Q: The target is ATP synthase subunit delta from a Marinimicrobia bacterium.

Target sequence: MQSNYKYAKTLFDLSKQTNSVNKIKNELKAVAYLYNKVSAFRLVLITKRINAENKSNIICNALNKFEPLIVEFVLILIKNNQTNNLLDIIMRFNNMCSADSNMNKISVTTASKLNDSQLDNIANIIYSKIGFKPEIDQFTDSELIGGIKLRIGNKIFDNSVSYQINQLKKTLHNM

Starting nanobody, numbered sequentially: DVQLQASGGGSVQAGGSLRLSCVASQNVTRFASLGWYRQVPGSQRERVALILGDIISYAGSVEGRFTISRDNAKNSIYLQMNNLKPEDSAVYYCRALGRTIYWGQGTQVTVSS

A: All structures and outcomes here are computed, with each effect judged from a predicted interface rather than measured.

Q: The first candidate changes the binder by L50F, S57G and R95T. Leu50 touches the target's Glu72 and Ile76, Ser57 touches Ile76, and Arg95 forms a salt bridge with Glu72. Would these changes likely compromise the binder's hold?

A: Yes, the predicted hold weakens, and no reliable bound arrangement emerges. Losing the salt bridge may contribute, but the changes cannot be separated.

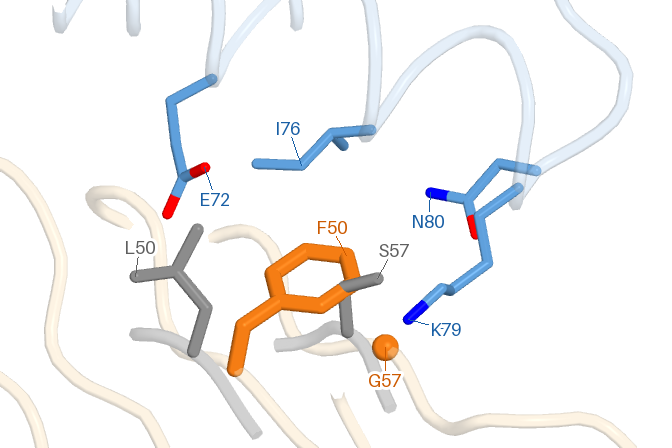
L50F and S57G near Glu72, Ile76, Lys79 and Asn80, with old side chains gray, new ones orange and target residues blue. Each close-up shows one of several predicted models, with close polar atoms joined by dashes; the text goes by what most predictions agree on, which may be fewer bonds.

Q: Suppose A32S, G53R and L97Y were present. Ala32 rests on the target's Leu14, Gly53 grazes Thr10 and Leu14, and Leu97 lies against Pro68 and Leu69. Would this be a poorer binder?

A: Yes, it is predicted to be poorer, with its placement uncertain. All three add polarity or bulk beside largely nonpolar surface, so any could be responsible.

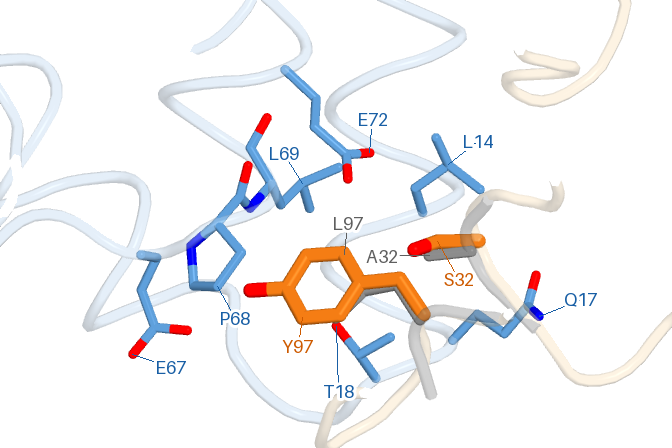
L97Y and A32S laid onto the parent's pose, near the target's Leu14, Gln17, Pro68 and Leu69.

Q: Estimate whether I56V improves, impairs or maintains binding. Ile56, in CDR2, has no lasting contact with the target.

A: It likely maintains binding. Valine makes no lasting contact either, so the missing methyl group probably matters little.

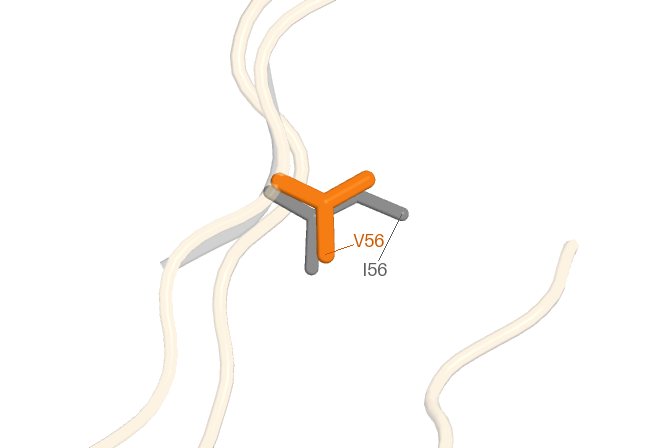
I56V, with no target residue close enough to draw.

Q: Does the L97K variant lose affinity? Leu97, in CDR3, covers the target's Pro68 and Leu69.

A: Yes, predicted affinity falls sharply, and the complex is no longer modelled reliably. Lysine probably covers this nonpolar patch poorly, and its charge is costly to bury.

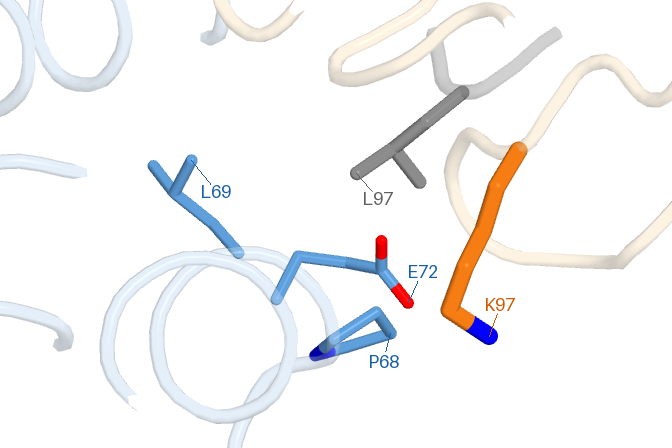
L97K near the target's Pro68, Leu69 and Glu72.

Q: Would L50R, replacing the CDR2 leucine against the target's Glu72 and Ile76, likely compromise the hold?

A: Unlikely; the hold probably stays the same. Arg50 forms a salt bridge with Glu72 and touches Leu75, while the binder's Leu52 also reaches Glu72. However, the binder loses hydrogen bonds from Ser33 to Glu72 and from Phe31's backbone to Gln17, along with Ile55's contact with Ile76. Gains and losses seem to cancel.

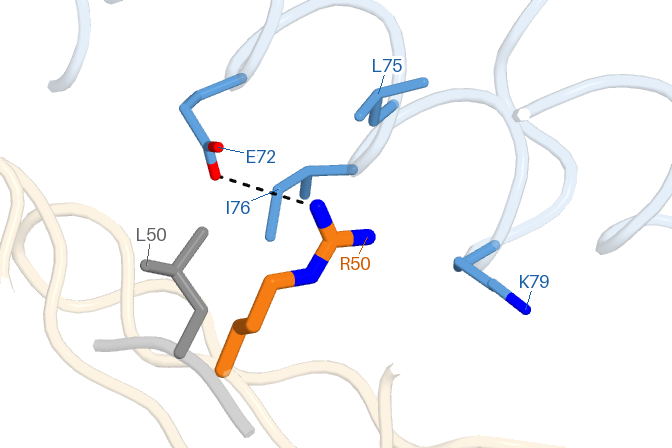
L50R near the target's Glu72, Leu75, Ile76 and Lys79.

Q: Suppose T29I, Y58N and L97I were present. Thr29's backbone hydrogen-bonds to the target's Gln17, Tyr58 brushes Lys79, and Leu97 meets Pro68 and Leu69. Would the binder become poorer?

A: Yes, poorer by prediction, with no dependable binding geometry. Isoleucine keeps position 97 nonpolar but branches closer to the backbone. That may matter, though the other changes could equally explain the loss.

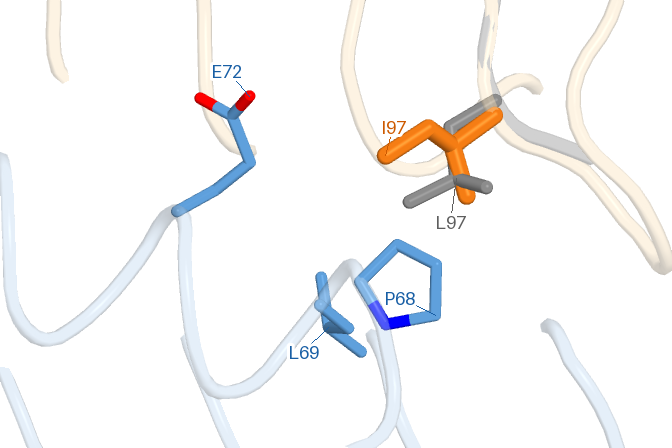
L97I near the target's Pro68, Leu69 and Glu72.

Q: Estimate the effect of L52A on binding. Leu52, in CDR2, sits against the target's Leu14, Phe73 and Ile76.

A: It likely impairs binding, and the binder's position becomes uncertain. Alanine is probably too short to fill this hydrophobic site. The parent sequence is still the starting one.

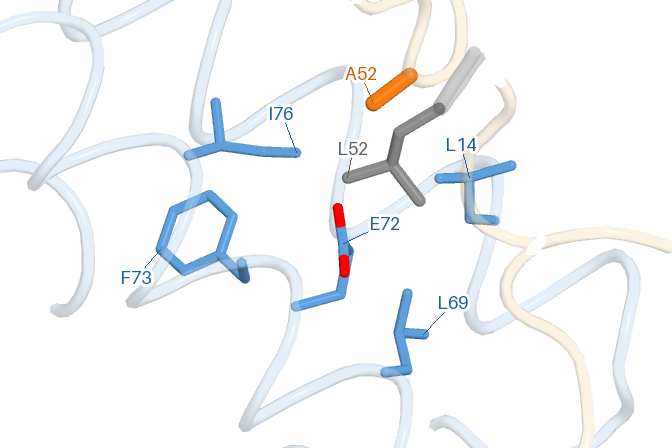
L52A near the target's Leu14, Phe73 and Ile76.

Q: Does I55L cost affinity? Ile55, in CDR2, contacts the target's Tyr7, Thr10 and Ile76.

A: No, it gains predicted affinity and joins the parent sequence. Leu55 touches the same residues, and the binder's Glu63 even loses a salt bridge to the target's Lys79. The contacts don't explain the gain, though leucine's shape may fit better.

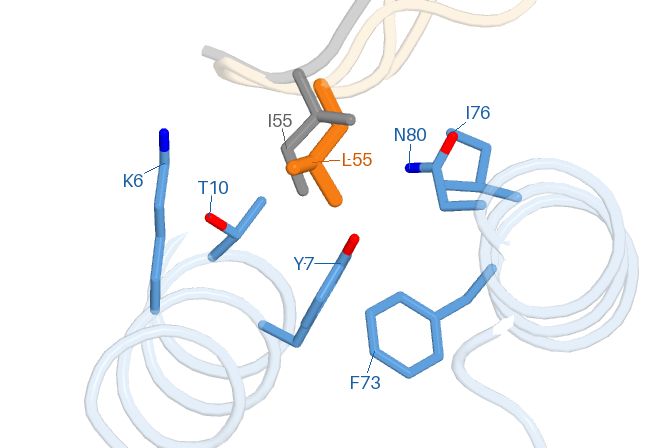
I55L near the target's Tyr7, Thr10 and Ile76.

Q: In this parent, Ser57 of CDR2 leans on the target's Lys79. Would S57T likely compromise the hold?

A: Unlikely; the hold would probably tighten, so the change is kept. Thr57 touches the target's Ile76 instead, perhaps because its extra methyl group suits that nonpolar side chain.

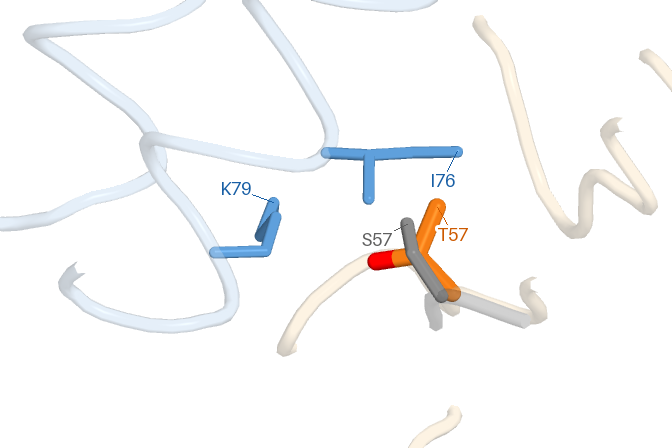
S57T near the target's Ile76 and Lys79.

Q: Suppose L97R were present, replacing the leucine on the target's Pro68 and Leu69. Would the binder become poorer?

A: Yes, a poorer one is predicted. Arg97 keeps Pro68 and forms a salt bridge with Glu72, but leaves Leu69. The binder's Leu55 gains the target's Lys6 and Phe73, while Phe31 loses its bond to Gln17, Ala32 leaves Leu14 and Leu50 leaves Glu72. The new charge pair apparently cannot repay those losses.

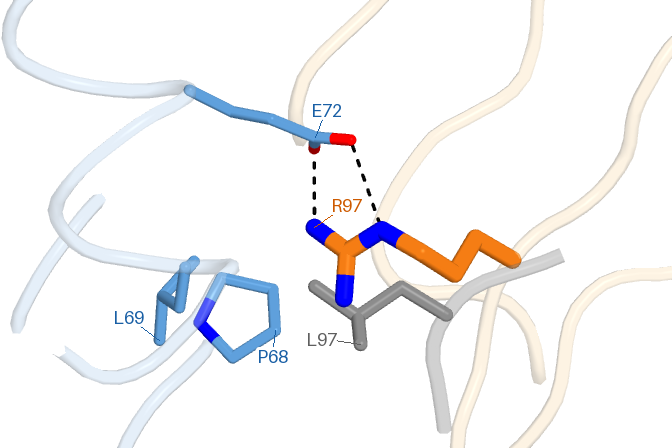
L97R near the target's Pro68, Leu69 and Glu72.

Q: Estimate the combined effect of D54M, T57G and G98R. Asp54 has no persistent contact, Thr57 touches the target's Ile76, and Gly98 skims Thr18.

A: Binding likely improves, and all three enter the parent sequence. Met54 lies against the target's Lys6, as Leu55 now does. Gly57 only grazes Ile76, Lys79 and Asn80, and Arg98 still just skims Thr18. The binder's framework Arg47 gains a hydrogen bond to the target's Asn57 and contact with Leu75, while the Phe31 bond to Gln17 and the Ala32 contact with Leu14 disappear. The binder may have shifted slightly, but no single change can be credited.

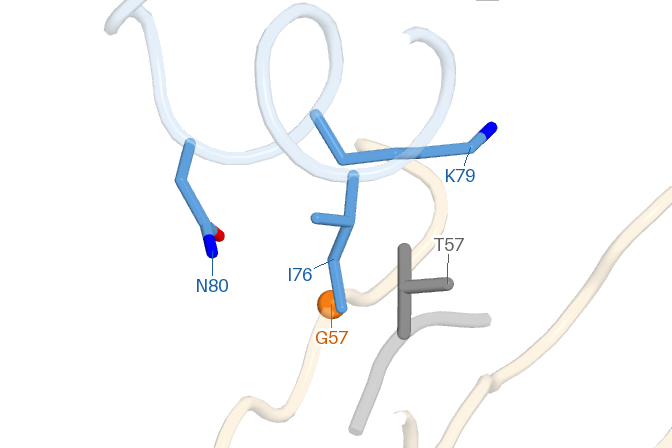
T57G near the target's Ile76, Lys79 and Asn80.

Q: Leu97 now touches the target's Pro68 and Glu72. Does L97R lose affinity in this parent?

A: No, predicted affinity is about the same, and leucine stays. Arg97 keeps both contacts and adds a salt bridge to Glu72. The binder's Leu52 gains the target's Leu69 and Leu55 gains Phe73, while Arg47 loses its bond to Asn57. Arginine may cost less here because Leu97 has already left Leu69.

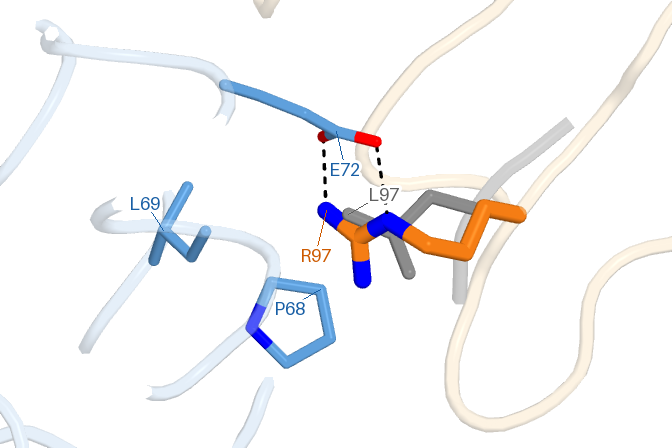
L97R near the target's Pro68, Leu69 and Glu72.

Q: Would L52K, G53N and L55T likely compromise the hold? Leu52 contacts the target's Leu14, Glu72, Phe73 and Ile76, Gly53 brushes Thr10 and Leu14, and Leu55 meets Lys6, Tyr7, Thr10 and Ile76.

A: Yes, likely severely, and no trustworthy complex is modelled. Together they put charged and polar groups on a largely hydrophobic surface, a plausible cause, although their separate shares are unknown.

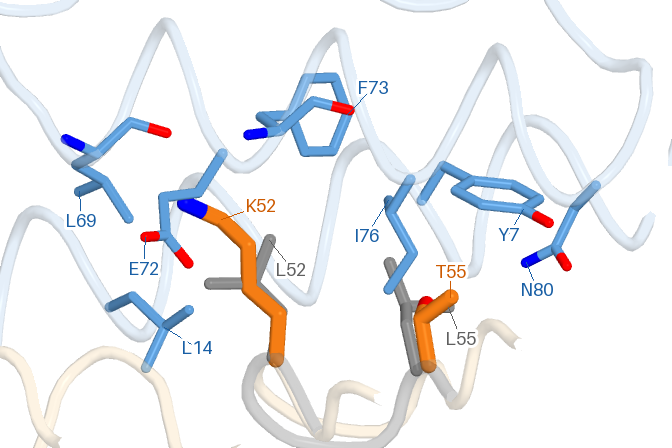
L52K and L55T laid onto the parent's pose, near the target's Tyr7, Leu14, Phe73 and Ile76.

Q: Suppose L52Y alone replaced that leucine against the target's Leu14, Glu72, Phe73 and Ile76. Would the binder become poorer?

A: Yes, it is expected to be poorer. Tyr52 keeps those contacts, adds Thr10 and Leu69, and hydrogen-bonds to Leu69's backbone, while the binder's Ile101 gains Pro68. Yet hydrogen bonds from the binder's Arg47 to the target's Asn57, and from Ile56's backbone to Asn80, are lost. The ring may push the binder out of place. With alanine also worse, the site seems to prefer leucine's size.

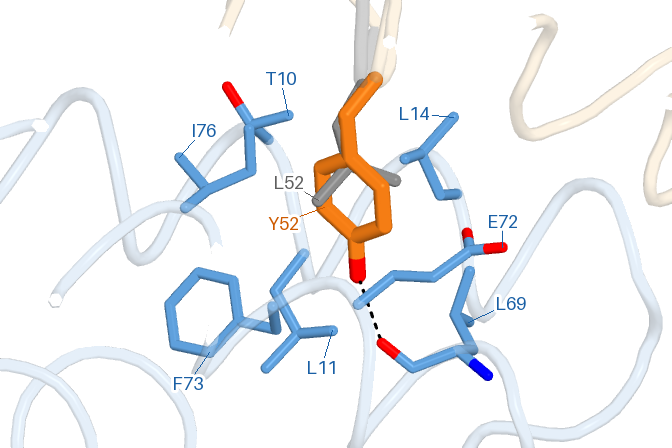
L52Y near the target's Thr10, Leu14, Leu69, Phe73 and Ile76.

Q: Estimate the effect of A32L. Ala32, in CDR1, now scarcely reaches the target's Leu14 and Leu69.

A: It likely improves binding and is carried forward. Leu32 settles against both leucines, and the binder's Arg47 gains contact with the target's Lys79. The longer nonpolar side chain probably fills a gap that alanine leaves open.

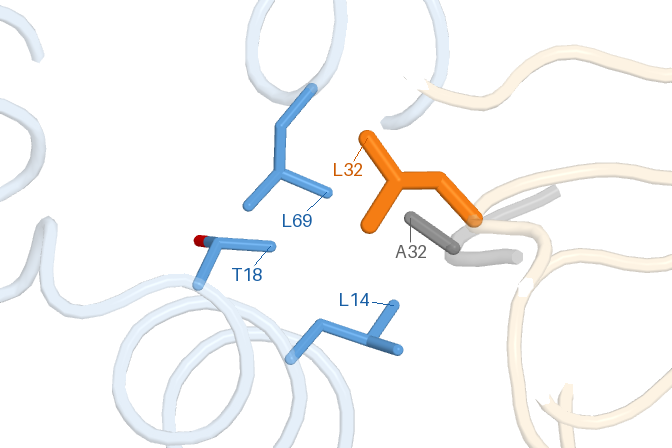
A32L near the target's Leu14, Thr18 and Leu69.

Q: Does R95N lose affinity? Arg95, in CDR3, forms a salt bridge with the target's Glu72.

A: Yes, predicted affinity drops. Asn95 makes no lasting contact, and the binder's Leu97 also leaves Glu72. A new hydrogen bond from the binder's Gln44 to the target's Asn57 does not compensate. Asparagine, short and neutral, probably cannot replace the charge pair.

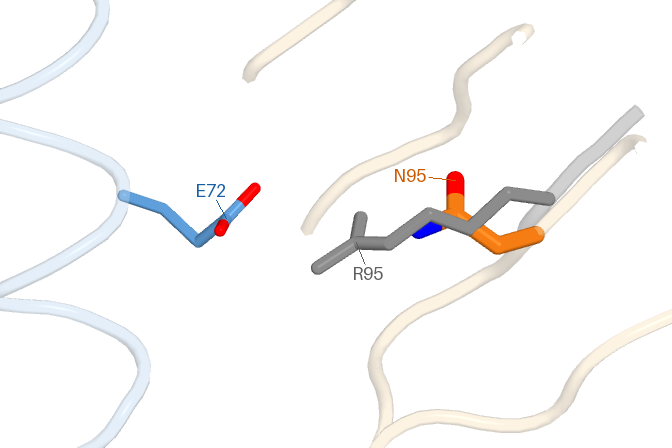
R95N near the target's Glu72.

Q: Which design is best overall?

A: The one carrying A32L, D54M, I55L, S57G and G98R. It is predicted to bind far better than the start, with a confidently modelled interface.

Final sequence: DVQLQASGGGSVQAGGSLRLSCVASQNVTRFLSLGWYRQVPGSQRERVALILGMLIGYAGSVEGRFTISRDNAKNSIYLQMNNLKPEDSAVYYCRALRRTIYWGQGTQVTVSS

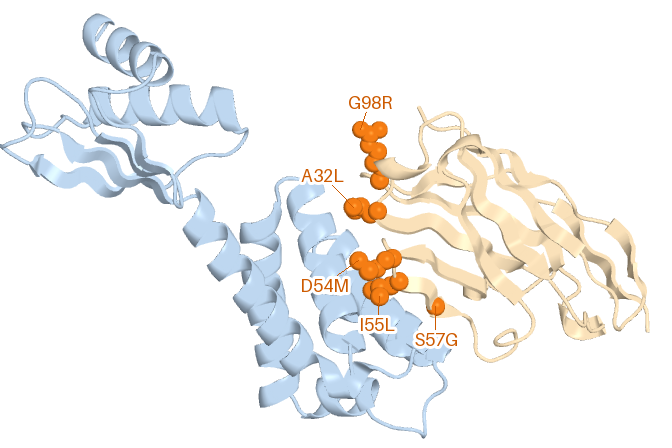
The final complex, with the target pale blue, the binder pale orange and side chains that differ from the start as orange spheres.

Q: What does this target want from a binder?

A: The predictions favor well-fitted nonpolar side chains on its helices. Leucine suits binder position 52, against the target's Leu14, Phe73 and Ile76; position 55, against Tyr7, Thr10 and Ile76; and position 32, against Leu14 and Leu69. Leucine at 97 covers the target's Pro68, and nothing tried there beats it.

They also favor a long, positive side chain at binder position 95, paired with the target's Glu72, which binder Ser33 also hydrogen-bonds. Around the edges, the binder's Arg47 reaches the target's Glu53 and Asn57, its Met54 touches Lys6 and Thr10, and the backbones of its Thr29 and Ile56 bond to Gln17 and Asn80 respectively. None of these edge contacts is tested in isolation.

The predictions argue against shrinking or enlarging Leu52, placing lysine at 97, removing Arg95, or making the CDR2 patch broadly polar. An added salt bridge or hydrogen bond does not reliably help when it displaces existing contacts.